Designing a minibinder for an Agromyces addiction module component

The target is an addiction module component from Agromyces, or possibly one domain of it.

Target sequence: MGMTEDTAAGRVEIERWWPHLSIEAKHRLLAELDADLDAETVAEIESITGGAAPDRLTPAEQRFVITQIEAVD

Starting design, a minibinder of 84 residues: PALVIAEVRRMFGGRNANKFERYLDDNLPPGASDDEAADAMVDFIDDLAKKLEGKRPDTAIYYREAKDYYRKLLEELIAAARAS

Here is the predicted structure of the unmutated complex.
């Protein structure tokens, strides 16, 4: 199995899974945006995407999350 | 109300937490309980969600789902603080 290219090509855009995360998973993720995602959150993402999940957020993904929770004014 | 304000900051961001502090000053008497502040948080976030529906529907959905969950979480945190 050629997993290297699948891994690089298989990173799912956060916009596809963030809205579908349970509120419990969002709460855990928001506690430490720059930490490794916990196994339960990774499992939810895998379920949503059909297989692909990151092990932590990139800085761009962290900024995306902030825009989703602080879109006020 | 520091416990409630900290949770708003964590889950809805610092700008919303600052607005929430002002909301508390305007809507609750001095010395309001943590339970009263948590109820006010639900109202505050619900109003934000209504304002965002047309502009940021995904954020409005998050606020609506989150407010009830975080109210229940705050109830547990408040009970734990009282017990200790």
């Amino acid at each position: 199995m050629g997993m290297t290219e699948d891994t690089a090509a298989g990173r799912v855009e956060i916009e596809r899974w963030w809205p579908h995360l349970s509120i419990e998973a969002k709460h855990r993720l928001l506690a430490e945006l720059d930490a490794d995602l916990d196994a339960e959150t990774v499992a939810e993402i895998e379920s949503i995407t059909g297989g692909a999940a990151p092990d932590r957020l990139t800085p761009a993904e962290q900024r995306f999350v902030i825009t989703q929770i602080e879109a006020v004014d | 109300p520091a416990l409630v304000i900290a949770e708003v900051r964590r889950m809805f961001g610092g700008r919303n937490a600052n607005k929430f502090e002002r909301y508390l000053d305007d809507n609750l008497p001095p010395g309001a309980s943590d339970d009263e502040a948590a109820d006010a948080m639900v109202d505050f976030i619900d109003d934000l969600a209504k304002k965002l529906e047309g502009k940021r529907p995904d954020t409005a959905i998050y606020y609506r789902e989150a407010k009830d969950y975080y109210r229940k979480l705050l109830e547990e945190l408040i009970a734990a603080a009282r017990a200790s």

The site on the target has two parts: a helical face carrying I23, E24, K26, H27, L30 and A31, and a stretch at the end of the chain, from Q68 to D73, where a helix gives way to a loop. All structures and binding outcomes here are computed, and none is measured. Each variant is built on the best design so far, called the reference, and compared with it.

Problem: Binder Y63 rests against target I69 and hydrogen-bonds to its backbone, while binder Y69 covers target I23, E24 and H27. Binder R56 only grazes the target, and D58 has no steady contact. How does R56Q+D58H+Y63L+Y69M compare with the reference in predicted affinity?

Solution: It falls far short, and no reliable binding arrangement emerges. Losing two aromatic rings, one on each part of the site, is a plausible cause, though the changes cannot be separated.

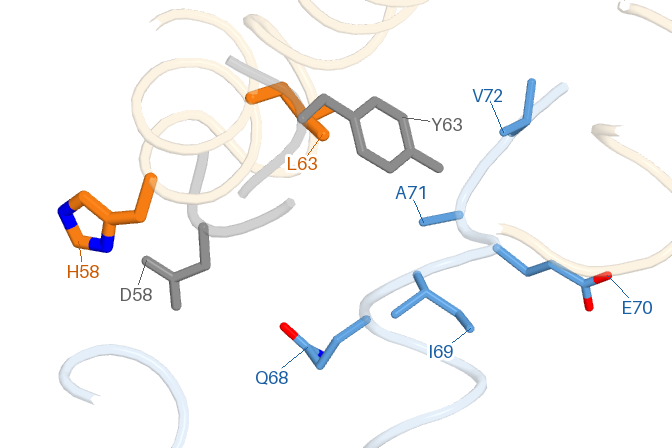
Y63L and D58H overlaid on the reference pose near target Q68 to V72, with old side chains gray, new ones orange and target residues blue. Throughout, dashed lines are the polar contacts of just the one model drawn; the description keeps to bonds found in a majority of the models.

Problem: Binder E7 brushes target H27, and binder K19 forms a salt bridge with target D73. What consequence does E7K+K19R have for binding?

Solution: Predicted binding becomes much weaker, and the binder's placement is uncertain. Arginine keeps the charge needed for the salt bridge, so the charge reversal near target H27 may be the costlier change.

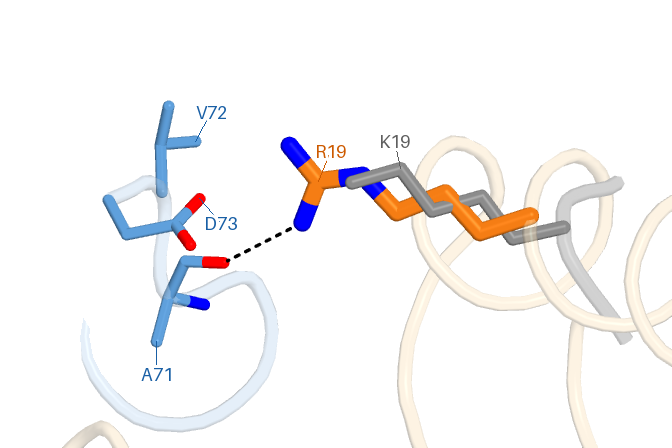
K19R beside target A71, V72 and D73.

Problem: Binder M11 lies against target H27 and L30, and binder L52 against target A71. Binder Y69 and L73 also meet target H27. With M11L+L52H+Y69F+L73V, does the binder become less sticky?

Solution: Yes, it is predicted to be far less sticky, with no dependable pose. Three side chains around target H27 change together, which may spoil the fit even though the replacements are hydrophobic.

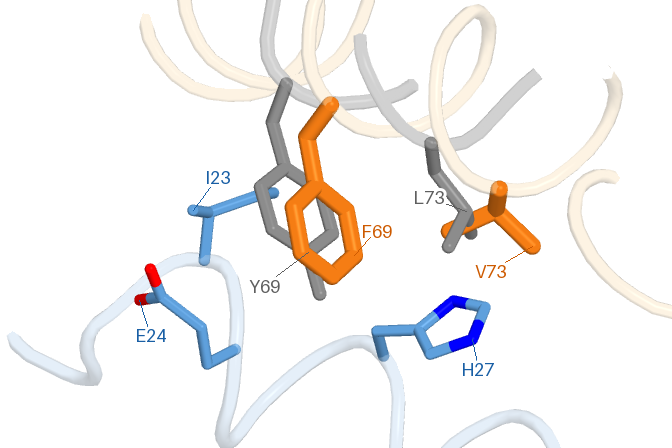
Y69F and L73V beside target I23, E24 and H27.

Problem: Binder A66 sits against target I23, and binder Y63 bonds to the backbone of target I69. The binder's E7 and R56 make only glancing contacts. How does E7D+R56M+Y63F+A66V compare with the reference?

Solution: It matches the reference closely in predicted affinity and is not kept. Binder F63 loses the hydrogen bond but stays against target I69, and binder M56 settles on target Q68 and A71. Binder V66 only skims target I23, and binder D7 has no lasting contact. The added nonpolar packing may offset these losses.

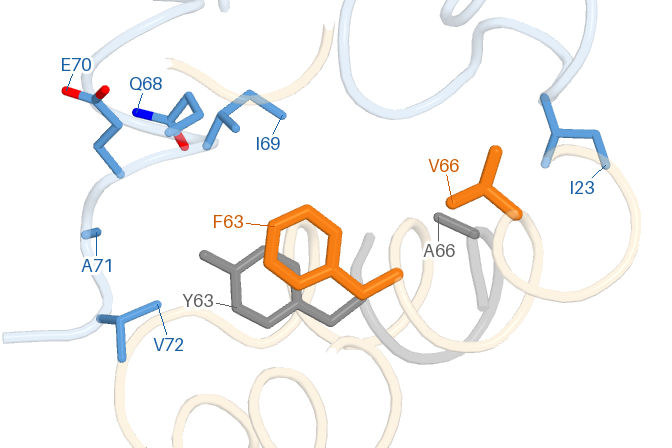
Y63F and A66V with target I23 and Q68 to V72.

Problem: Binder N16 lightly touches target I69 and E70, while binder K67 has no steady partner on the target. What does N16T+K67R do to binding?

Solution: Predicted binding becomes stronger, and this variant becomes the reference. Neither new side chain does much directly, but hydrogen bonds appear from binder E7 to target H27 and from binder R56 to the backbone of target E70. Binder Y63 also reaches target A71, while binder R15 and L73 lose some packing. A small shift in how the binder sits may explain the gain.

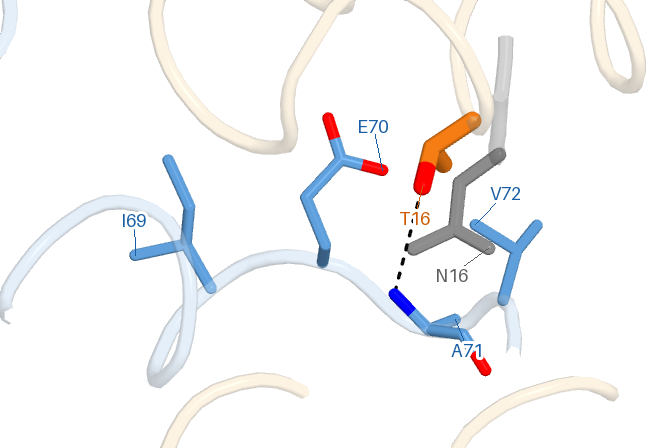
N16T beside target I69 to V72.

Problem: Binder K55 grazes target D73, and binder R56 hydrogen-bonds to the backbone of target T67 and E70. Binder A38 and L77 lack steady target contacts. Does A38L+K55R+R56L+L77E make the binder less sticky?

Solution: No, it is predicted to be stickier, and all four changes carry forward. Binder R55 forms a salt bridge with target D73, while binder L56 gives up the backbone bonds and merely brushes target V72. Arginine's longer reach may help it meet the acidic end of the target, but its contribution is not isolated.

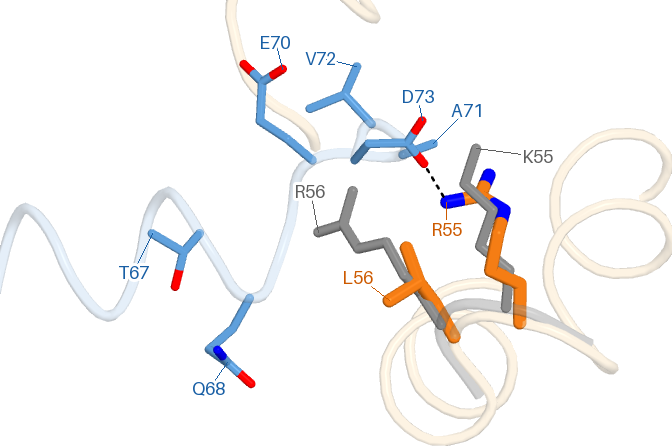
R56L and K55R with target T67, Q68 and E70 to D73.

Problem: Binder M11 and Y69 press on the helical face around target H27. Binder R15 makes a backbone hydrogen bond to target E70 and leans on target V72. How does M11N+R15H+Y69F compare with the reference?

Solution: Its predicted affinity falls far short, and the complex cannot be placed reliably. A short, polar asparagine is probably a poor substitute for methionine beside target L30, though the other changes may also hurt.

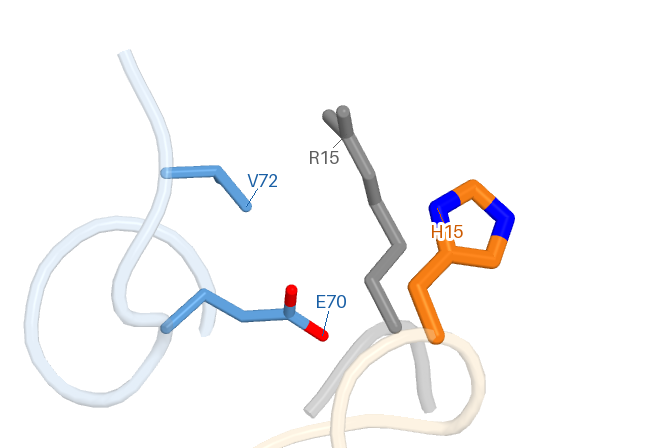
R15H overlaid on the reference pose near target E70 and V72.

Problem: Binder R55 pairs with target D73, binder L56 skims target V72, and binder Y63 both contacts target I69 and A71 and bonds to their backbone. What consequence does R55K+L56M+Y63N have for binding?

Solution: Computed binding becomes far weaker, with no clear docking position. Asparagine can form hydrogen bonds, but it is probably too short to fill the space left by the ring.

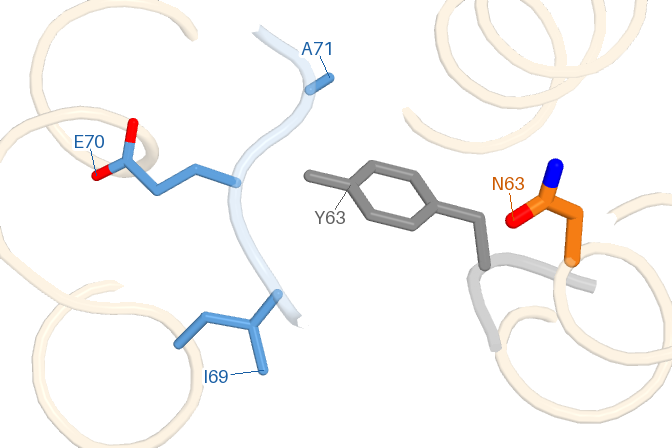
Y63N overlaid on the reference pose near target I69, E70 and A71.

Problem: Binder D58, I61, R67 and L73 have no steady target contacts in the reference. With D58F+I61L+R67K+L73E, does the binder become less sticky?

Solution: Yes, much less so in the prediction. Binder F58 gains contact with target P19, and binder E73 grazes target H27. Despite some added packing elsewhere, binder E7 loses its bond to target H27, and binder Y63 its packing against target A71. A second carboxylate near that histidine may be disruptive, as may undoing K67R.

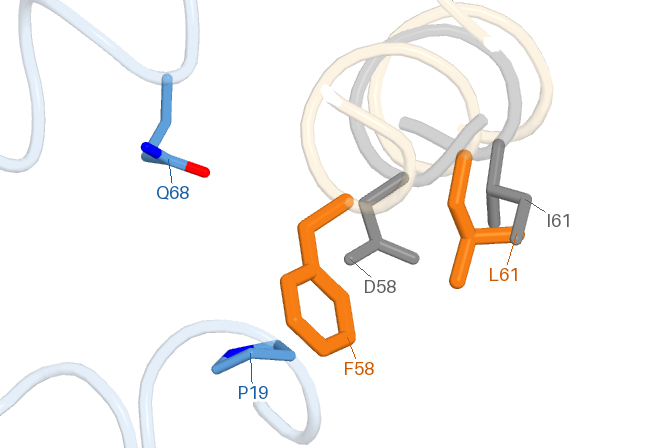
D58F and I61L with target P19 and Q68.

Problem: Binder R10 rests on target A31, binder N18 has no steady contact, and binder Y63 bonds to the backbone of target I69 and A71. How does R10K+N18D+Y63F compare with the reference?

Solution: It falls far short in modelled affinity. Binder F63 lies against target I69, E70 and A71 without hydrogen bonding, binder K10 just reaches target L30, and binder G14 loses its backbone bond to target E70. An earlier variant tolerates Y63F, so the missing hydroxyl may matter only in some settings, or the other changes may be responsible.

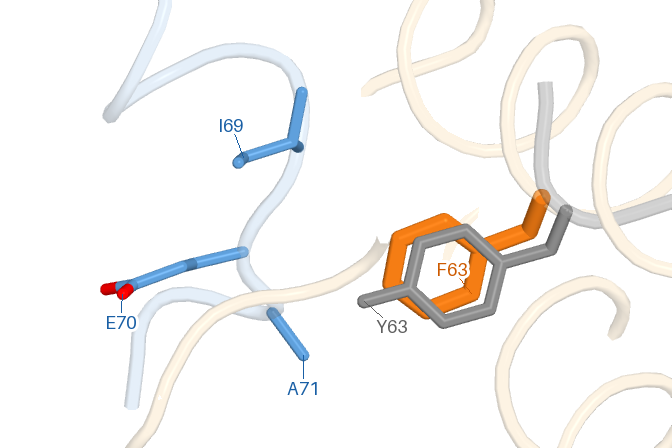
Y63F beside target I69, E70 and A71.

Problem: Binder A66 lightly touches target I23, and binder Y69 spans target I23, E24 and H27. What does A66M+Y69S do to binding?

Solution: Predicted binding becomes much weaker, and no convincing complex forms. Serine likely leaves much of the helical face uncovered, and methionine may crowd target I23.

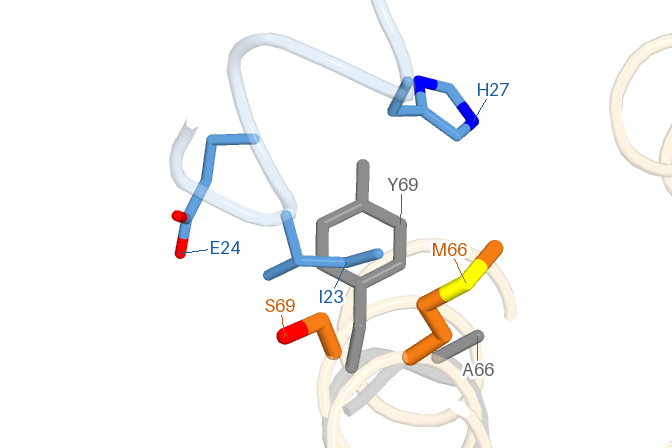
Y69S and A66M overlaid on the reference pose near target I23, E24 and H27.

Problem: Binder R55, L56 and Y63 meet the target between I69 and D73, while binder D58 has no steady contact. Does R55K+L56M+D58E+Y63N make the binder less sticky?

Solution: Yes, it is expected to be far less sticky, and its position is unresolved. Adding D58E does not rescue R55K+L56M+Y63N, again suggesting a need for the ring at binder position 63.

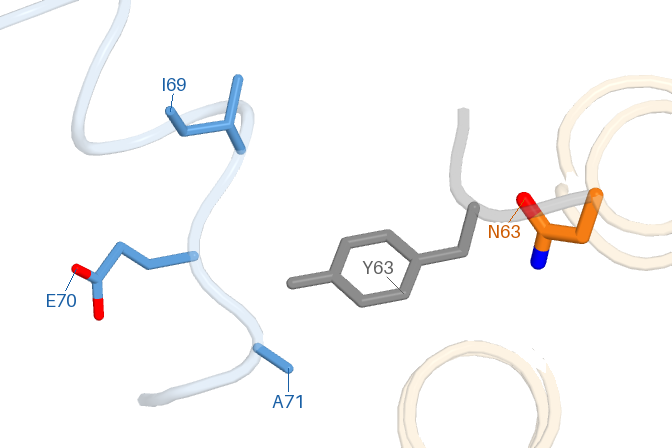
Y63N laid onto the reference pose beside target I69, E70 and A71.

Problem: Binder Y70 grazes target H27, and binder G31 and E76 have no lasting target contacts. How does G31D+Y70S+E76K compare with the reference?

Solution: It far outperforms the reference in predicted affinity and takes its place. None of the new residues touches the target steadily, and binder T59 loses a bond to the backbone of target Q68. However, binder R10 now lies against target H27 and hydrogen-bonds to both its side chain and its backbone. Removing the bulky tyrosine may make room for that arginine, although Y70S is not tested alone.

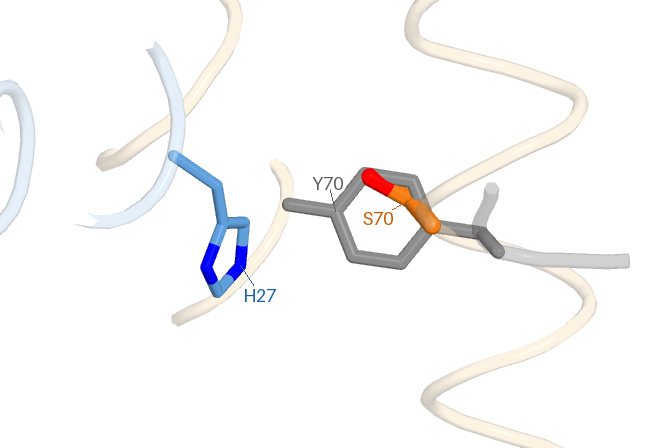
Y70S beside target H27.

Problem: Binder M11 now contacts target I23, H27 and L30, and binder R15 holds target E70. Binder E65 leans on target I23, which binder A66 brushes. What consequence does M11H+R15Y+E65W+A66I have for binding?

Solution: Modelled binding becomes far weaker, with no trustworthy pose. Larger or stiffer side chains may overcrowd the space around target I23.

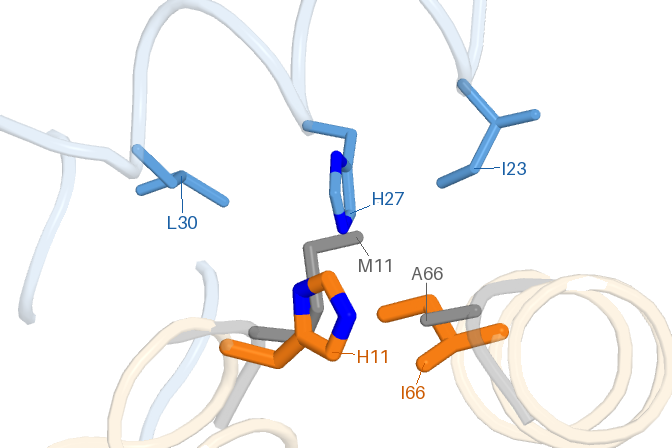
M11H and A66I overlaid on the reference pose near target I23, H27 and L30.

Problem: Binder R10, M11 and E65 together cover target I23, H27, L30 and A31, while binder Y63 bonds to target I69 and A71. With R10H+M11R+Y63H+E65R, does the binder become less sticky?

Solution: Yes, it is predicted to be much less sticky, and no binding mode stands out. The histidines probably cannot reproduce the old hydrogen bonds, and binder R11 would bring a charge into a largely nonpolar patch.

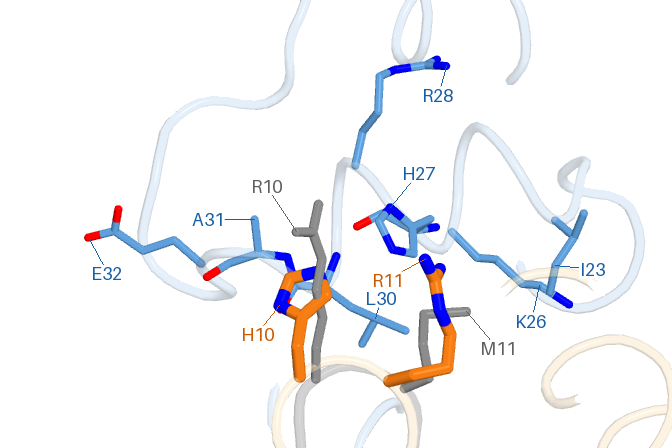
R10H and M11R overlaid on the reference pose near target I23, H27, L30 and A31.

Problem: Binder Y63 sits against target I69 and bonds to the nearby backbone, and binder E65 sits against target I23. How does Y63I+E65V compare with the reference?

Solution: It falls far short in computed affinity and lacks a reliable pose. Hydrophobic character alone seems insufficient, since these branched side chains have less reach and neither offers a flat ring.

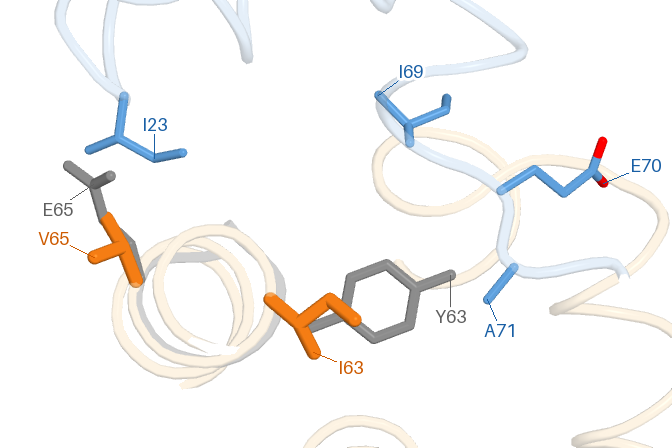
Y63I and E65V overlaid on the reference pose near target I23, I69, E70 and A71.

Problem: Binder E7 hydrogen-bonds to target H27, binder T59 skims target Q68, and binder E65 and Y69 both contact target I23. What does E7N+T59F+E65V+Y69W do to binding?

Solution: Predicted binding becomes far weaker, leaving the arrangement uncertain. Tryptophan may fit the helical face less well than tyrosine, but any of the four changes could contribute.

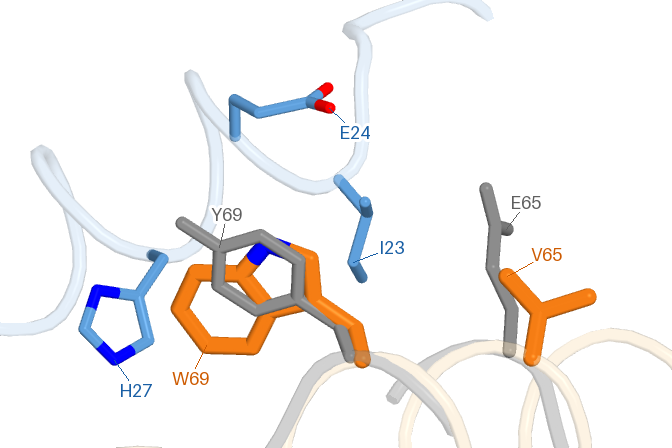
Y69W and E65V overlaid on the reference pose near target I23, E24 and H27.

The best design overall combines N16T+K67R, A38L+K55R+R56L+L77E and G31D+Y70S+E76K. It is predicted to bind far better than the starting design, and its interface is modelled with confidence.

Final sequence: PALVIAEVRRMFGGRTANKFERYLDDNLPPDASDDEALDAMVDFIDDLAKKLEGRLPDTAIYYREARDYSRKLLEKEIAAARAS

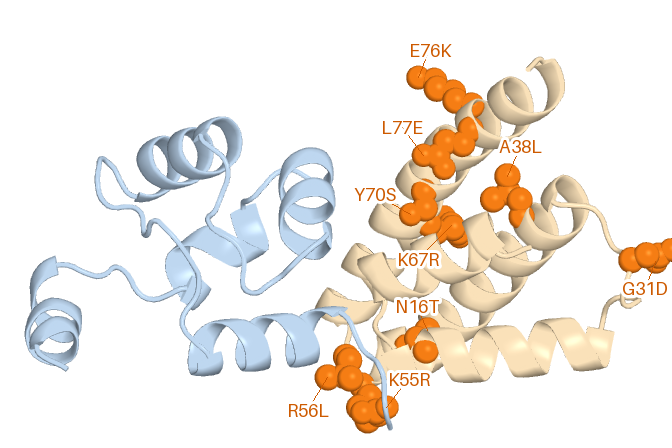
The final complex, with the target pale blue, the binder pale orange and side chains that differ from the start as orange spheres.

The predictions favor a binder that holds both parts of the site. On the helical face, they favor hydrogen-bonding partners for target H27, supplied by binder E7 and R10, with a flexible, nonpolar M11 and an aromatic Y69 alongside. Binder E65 and L73 add packing, and a small residue at binder position 70 may leave room for R10. Binder Y62 bridges the two parts by contacting target I23, K26 and I69.

At the end of the target chain, the predictions favor backbone hydrogen bonds from binder G14 and R15 to target E70, a nonpolar binder L52 against target A71, and tyrosine at binder position 63, where phenylalanine is tolerated in only one setting. The salt bridge from binder R55 accompanies one gain but is not among the final design's main contacts.

The predictions disfavor replacing binder R10, M11, E65 or Y69, or giving up the six-membered ring at position 63. Every such variant is computed to bind far worse, although each carries other changes too.